Scientist: The starting design is a 69-residue minibinder against the NinB protein of Bradyrhizobium.

Target: MGACVTGILITNDSDRAFLHRMIDEAKIGTMVEMRYEPATDDQRKKMWAMLGEVAEQYQHQGRFYAKEQWKVLMMHACGQEVEFMPSLDGSTFIPYEGRSSKMNSRDMNELLAFIEAWGVQNGVEFKQ

Starting binder: NKALLEAKKKQLDELLEMFNPMEDIIEQFKNNPKFQERYKIARANYVRHYKKAKEAYDKVVAELEKLEQ

Folding the sequences together gives this model.
Amino acid sequence: MGACVTGILITNDSDRAFLHRMIDEAKIGTMVEMRYEPATDDQRKKMWAMLGEVAEQYQHQGRFYAKEQWKVLMMHACGQEVEFMPSLDGSTFIPYEGRSSKMNSRDMNELLAFIEAWGVQNGVEFKQ
Amino acid sequence: NKALLEAKKKQLDELLEMFNPMEDIIEQFKNNPKFQERYKIARANYVRHYKKAKEAYDKVVAELEKLEQ
Repeated sequence: MGACVTGILITNDSDRAFLHRMIDEAKIGTMVEMRYEPATDDQRKKMWAMLGEVAEQYQHQGRFYAKEQWKVLMMHACGQEVEFMPSLDGSTFIPYEGRSSKMNSRDMNELLAFIEAWGVQNGVEFKQ
Repeated sequence: NKALLEAKKKQLDELLEMFNPMEDIIEQFKNNPKFQERYKIARANYVRHYKKAKEAYDKVVAELEKLEQ
């Protein structure tokens, strides 16, 4: 019980078959919820390390941007959900960090791959 | 008042400056099959977000010009 996962991660046909049996045997009144696994702390740490390298090494038209600005730029360019905070009166958007802490693991992996592909293409050297 | 509008204009200037590198990053992946669906989404979002930011900026500039008269 202490090592049990609160859900089933589908990684192969055996997991899928197991879930089919669980659904077939479920009592009336059972609730079923499906969602992607949330992003891990290690994935978030990797994201910030990569954005840090971009912020230190890359200038866009002679200008450095902070890693927090690069997060917004990369998430938006990757088609991820990005929130611009409205101004105090709600009539404008202001830049701020995207909601990477709420990303699922799949979207985070795609963001990491995007940052890496862009950085390599633009001469950014990522540390191990 | 004028001070609030100037602070708001400064915030919108900073936001608008980010749209230049944002578009450049998006366009680098225009023809990349690995990110093609993400490119379509990012391009559409860029157009929408830029329009909103520019309209808000122009509105603040217009209000500041009224106060200067």

How does it sit?

Colleague: Two helices lie against the target. Binder L15, M18, M22, I25 and F29 cover a nonpolar stretch that includes target F84, L73, A77, F114 and W118, while the second helix reaches target H76 and F93. All structures and outcomes here are computed, not measured.

Scientist: The first candidate mutates the binder with N20→T, N45→D and Y46→F. N20 grazes target H60, and the other two graze H76. Is it predicted to bind better?

Colleague: No, far worse. T20 rests against target H60 and D45 hydrogen-bonds to H76, which F46 still grazes. Binder Q28 loses its bond to target Q121, but the contacts don't single out a cause.

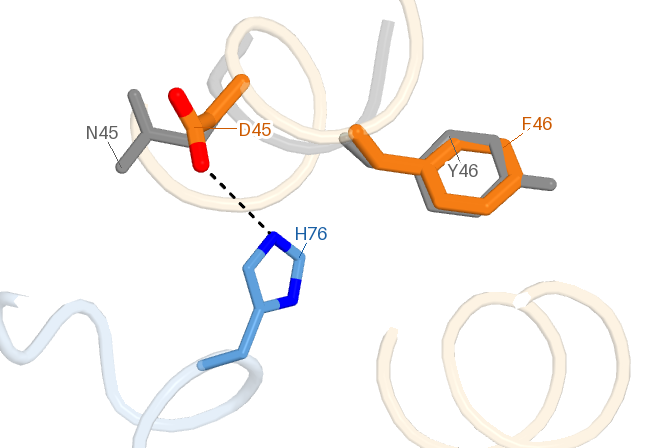
N45→D and Y46→F beside target H76, with old side chains gray, new ones orange and target residues blue. Only one of the repeated predictions is pictured each time, with dashes for its possible hydrogen bonds; a bond that most other predictions lack is treated as absent in the text.

Scientist: Next come D24→L, I25→D and Q28→E. D24 hydrogen-bonds to target H60, I25 nestles among W70, A77, F114 and W118, and Q28 bonds to W118, Q121 and N122. Suppose I claim this binds better. Do you agree?

Colleague: I disagree; it is predicted far worse, with no reliable placement. Burying aspartate among aromatic rings is a plausible cause, since a charge must shed water to enter.

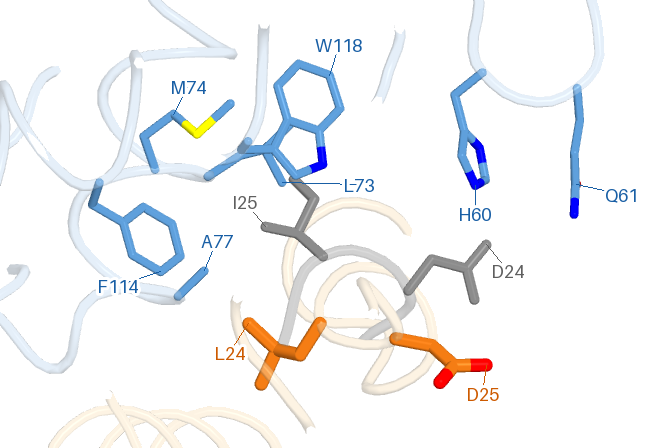
I25→D and D24→L overlaid on the earlier pose, near target H60, F114 and W118.

Scientist: Y46 skims target H76, while H49 hydrogen-bonds to it and touches F84. What's the verdict on Y46→H with H49→D?

Colleague: Favorable: stronger predicted binding, making this the current lead. H46 now supplies the hydrogen bond to target H76, and D49 lies against H76 and F84. That histidine may be better approached from position 46, though neither mutation is tested alone.

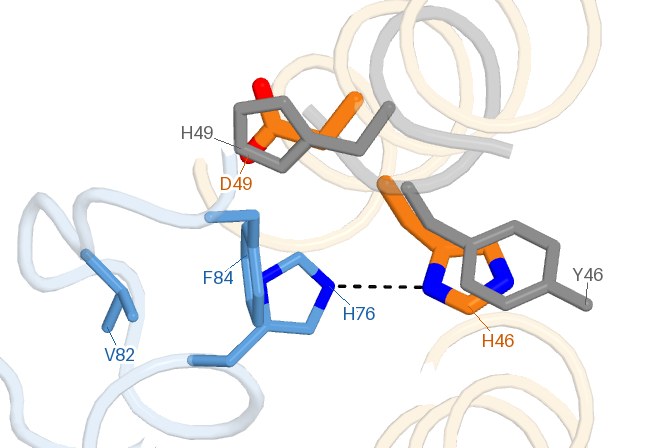
H49→D and Y46→H near target H76 and F84.

Scientist: In this lead, I25 touches target A77, F114 and W118, and R38 bonds to the backbone of target C78. Could I25→K with R38→S weaken binding?

Colleague: Yes, the predicted loss is large. K25 hydrogen-bonds to target H60, and S38 to target E110. Those bonds probably cannot repay putting a charge in a nonpolar site.

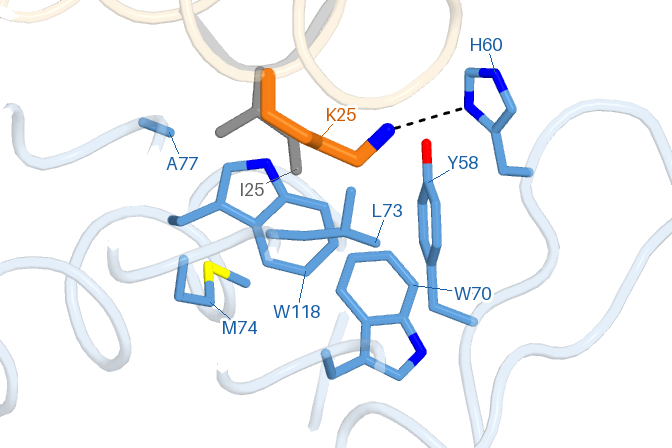
I25→K among target H60, W70 and W118.

Scientist: K8 has no steady partner, N20 bonds to target Q61, and R38 meets target C78. Is binding gained or reduced with K8→N, N20→Y and R38→V?

Colleague: Neither, by prediction, so the lead stays. Y20 brushes target H60, and V38 touches target C78 and F114. Nonpolar contact may offset the lost hydrogen bonds.

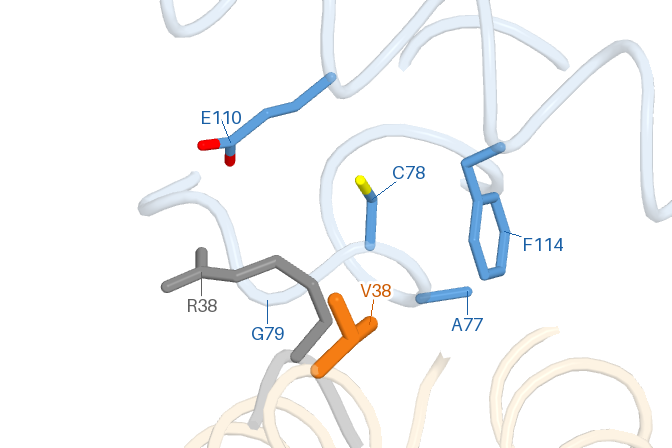
R38→V near target C78, E110 and F114.

Scientist: F19 grazes target F84, and N45 skirts target H76 and the G79–E81 loop. Does F19→Y with N45→L make a better predicted binder?

Colleague: No, a worse one. Y19 makes only glancing contact, and L45 settles on target G79. Leucine may suit that polar loop poorly.

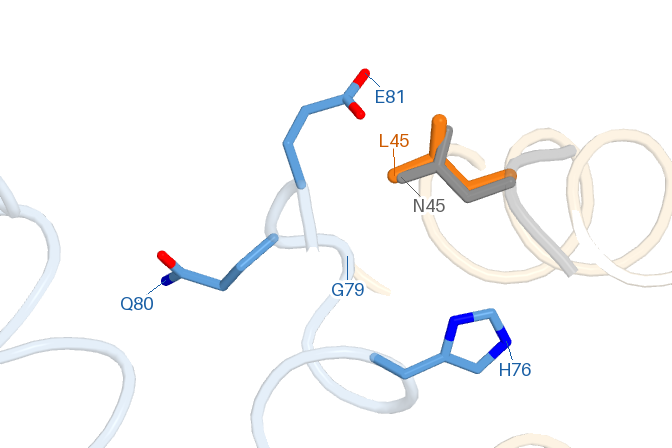
N45→L beside target G79, Q80 and E81.

Scientist: Take M18→I, M22→Y and R48→A. M18 touches target Q69, L73 and Y96, M22 touches target L73, H76 and F84, and R48 pairs with target E81. Would you agree this binds better?

Colleague: No, it is predicted far worse, and its position is uncertain. Flexible methionines may fit where branched or aromatic side chains cannot, though the salt bridge is removed too.

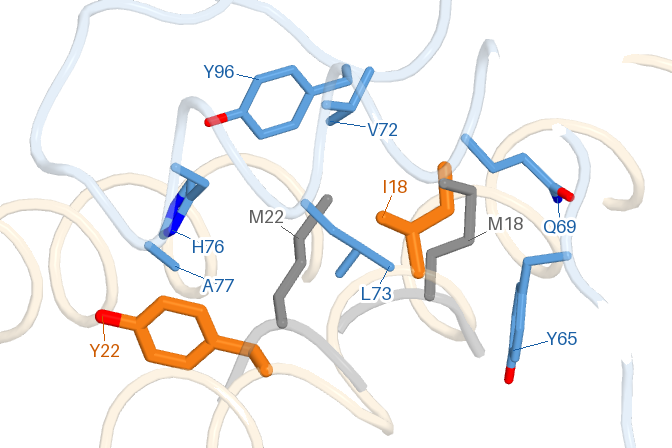
M22→Y and M18→I near target Q69, L73 and H76.

Scientist: K8 lacks a steady contact, and A42 sits against target A77. What's the verdict on K8→L with A42→Y?

Colleague: Unfavorable: much weaker predicted binding, without a dependable bound arrangement. I suspect tyrosine overfills the space that alanine occupies.

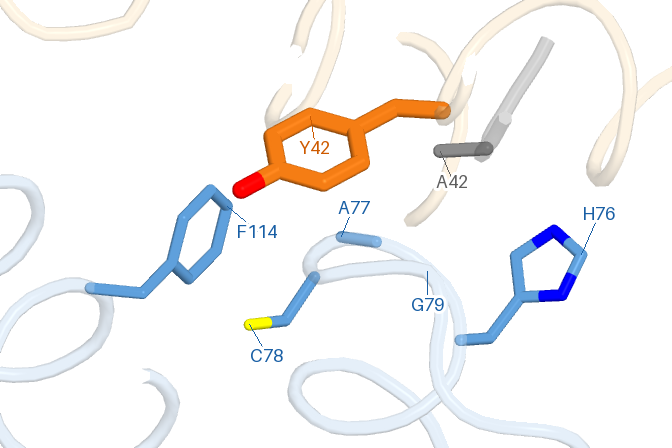
A42→Y beside target A77, C78 and G79.

Scientist: Q28 bonds to target W118, Q121 and N122, and R38 to target C78. Could Q28→K with R38→N weaken the interaction?

Colleague: Yes, that is the prediction. N38 bonds to target C78 and E110. K28 bonds to target N122 and keeps a backbone link with Q121, but loses the W118 hydrogen bond. Glutamine's amide both donates and accepts, which may explain its fit.

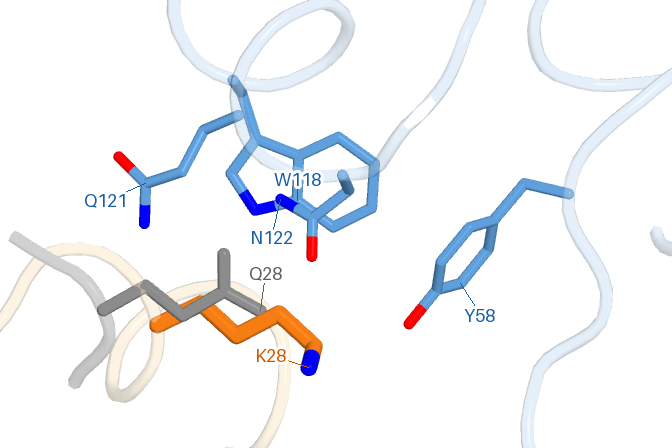
Q28→K near target W118, Q121 and N122.

Scientist: L12 touches target I94, and I26 touches target A77. Do L12→V and I26→F gain or reduce binding?

Colleague: Neither; it is predicted about equal, and they aren't kept. V12 has no steady contact and F26 only grazes target A77. Binder M22 now reaches A77, perhaps compensating.

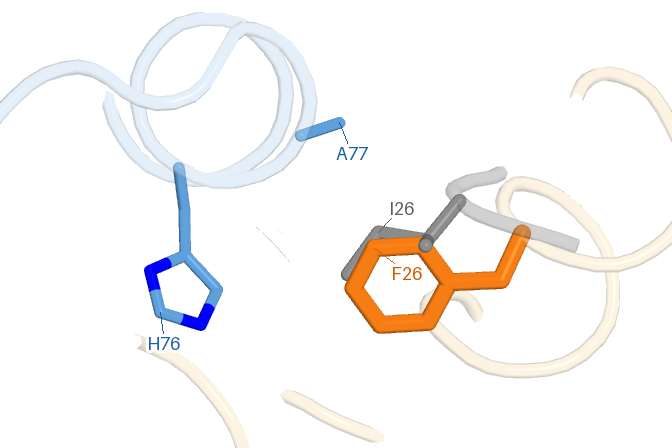
I26→F beside target H76 and A77.

Scientist: N20→Y and R38→Y replace the residues bonding to target Q61 and C78. Is this candidate predicted to be better?

Colleague: No, far worse. The binder shifts, Y20 finds no steady partner, and Y38 touches target C78 without the hydrogen bond. Since Y20 is tolerated alongside V38 and N8, the bulky ring at 38 is the likelier cause.

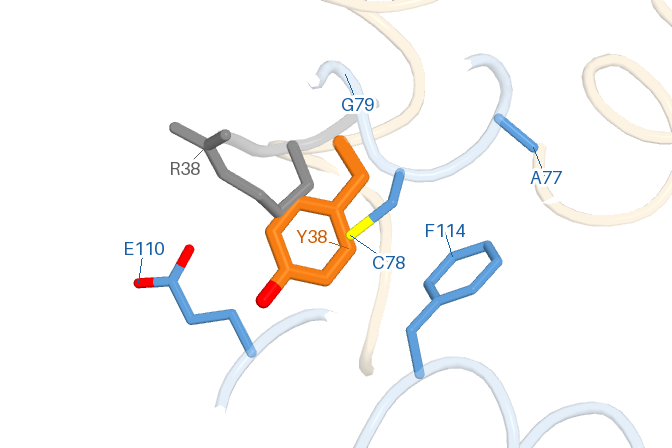
R38→Y near target C78, E110 and F114.

Scientist: D24 bonds to target H60, F29 covers target F114, A117 and W118, and A42 meets target A77. I claim D24→N, F29→L and A42→V improve binding. Agree or disagree?

Colleague: Disagree; predicted binding is far worse. N24 touches target H60 without bonding, L29 keeps only F114, and V42 still meets A77. Lost aromatic coverage, the missing bond and crowding could each contribute.

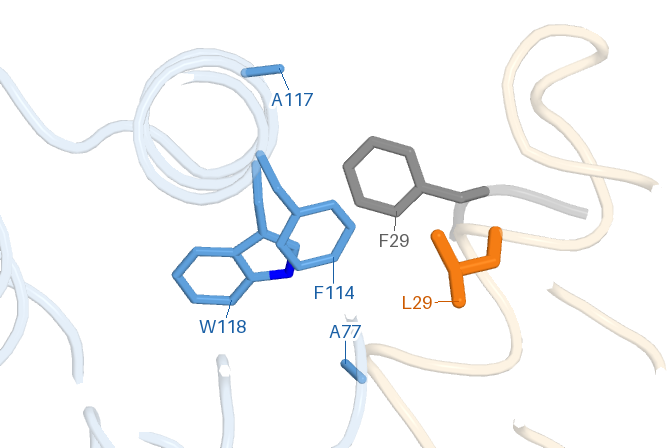
F29→L near target F114, A117 and W118.

Scientist: Q11 brushes target F93, and L12 rests on target I94. What's the verdict on Q11→N with L12→K?

Colleague: Indifferent: no real predicted change, so the lead stands. N11 touches target P86, while K12 has no steady partner. The leucine contact seems dispensable.

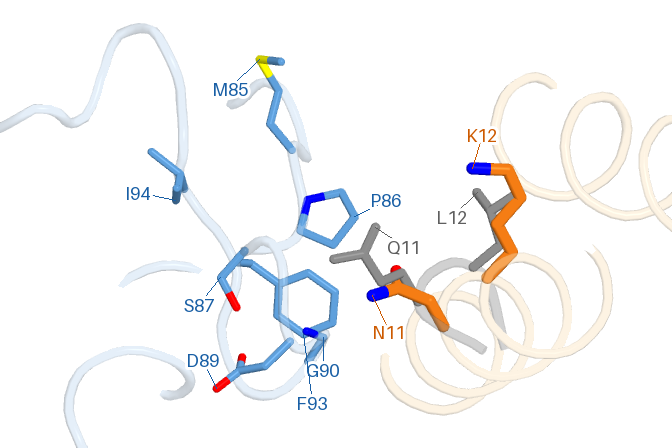
Q11→N and L12→K near target P86, F93 and I94.

Scientist: F35, in the binder's loop, touches target A113, F114 and A117, and A42 faces target A77. Could F35→Y with A42→W weaken binding?

Colleague: Yes, severely in the prediction, which yields no trustworthy pose. Another large ring at 42 suggests crowding, though Y35 may share the blame.

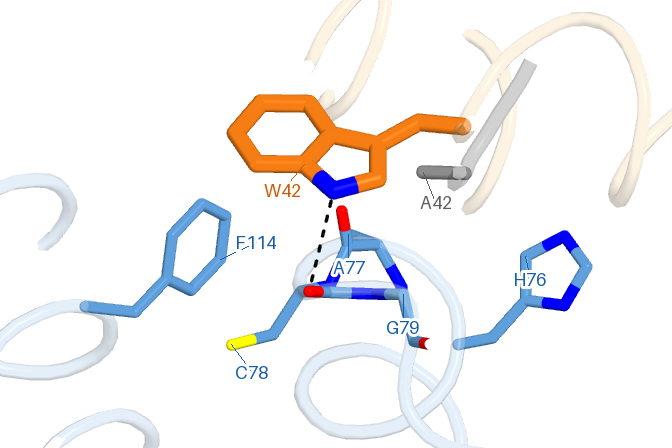
A42→W beside target A77, C78 and G79.

Scientist: P21 lies against target H60, Y65 and L73, A42 against target A77, and K52 has no steady contact. Is binding gained or reduced with P21→T, A42→K and K52→V?

Colleague: Greatly reduced, as modelled. T21 keeps its neighbors and adds a hydrogen bond to target Y65, K42 meets target G79 instead, and V52 stays unengaged. Outgrowing alanine at 42 is again a plausible cause.

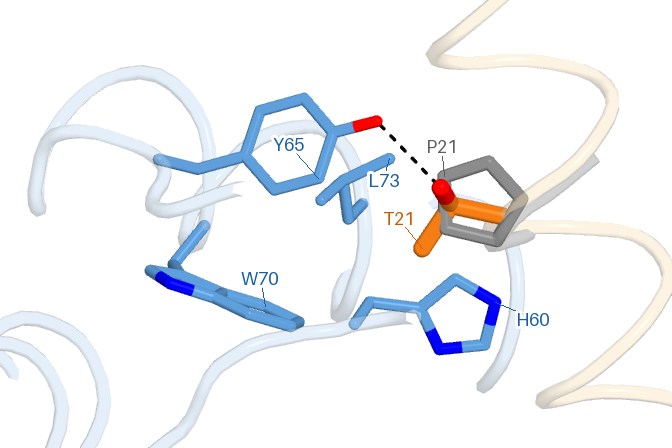
P21→T among target H60, Y65 and L73.

Scientist: K8 and A53 lack steady contacts, and P21 sits by target H60, Y65 and L73. Are K8→Q, P21→V and A53→I predicted to bind better?

Colleague: Yes, and this becomes the current lead. Q8 hydrogen-bonds to target D89 and S91, V21 adds target W70 to its neighbors, and I53 reaches target F93. Added nonpolar coverage and new polar bonds may both help, so no single mutation gets the credit.

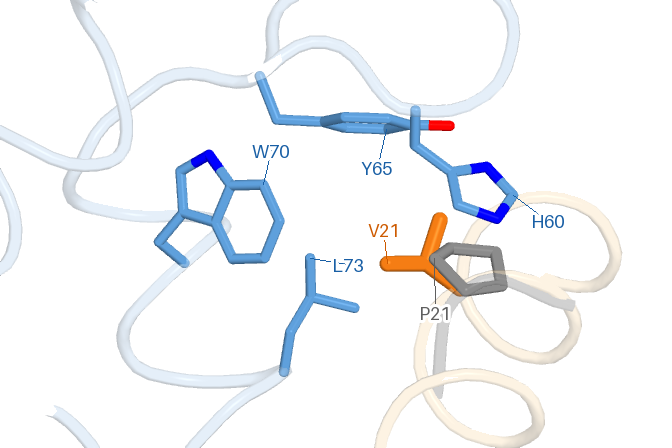
P21→V among target H60, Y65, W70 and L73.

Scientist: Which design is best overall?

Colleague: That one, carrying K8→Q, P21→V, Y46→H, H49→D and A53→I. It is predicted to bind far better than the start, with a confidently modelled interface.

Final binder: NKALLEAQKKQLDELLEMFNVMEDIIEQFKNNPKFQERYKIARANHVRDYKKIKEAYDKVVAELEKLEQ

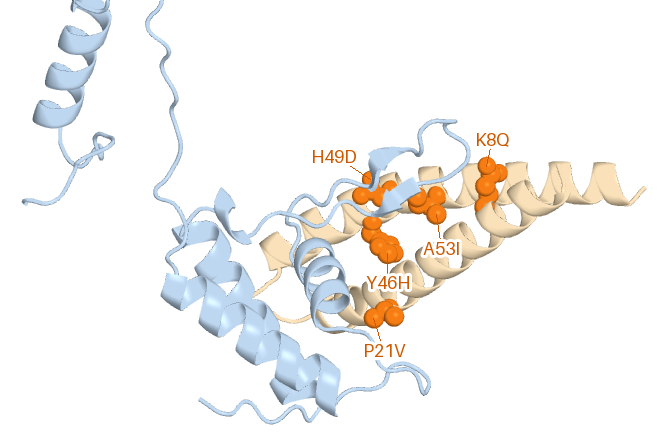
The final complex, with the target pale blue, the binder pale orange and mutated side chains as orange spheres.

Scientist: So what does this target want?

Colleague: The predictions favor a nonpolar core: binder L15 on target F84 and F93, M18, V21 and M22 around target L73, and I25, F29 and F35 around target F114. Around it, they favor hydrogen-bonding side chains, with binder Q8, D24, Q28 and H46 meeting target D89, H60, W118 and H76 respectively, plus nonpolar I53 on target F93. Binder positions 11, 12 and 26 tolerate some change.

Because the mutations come in groups, the cautions are inferences. The predictions favor keeping alanine at 42 and the methionines at 18 and 22, and avoiding charge at 25 or 28, a smaller side chain at 29, or a bulky ring at 38.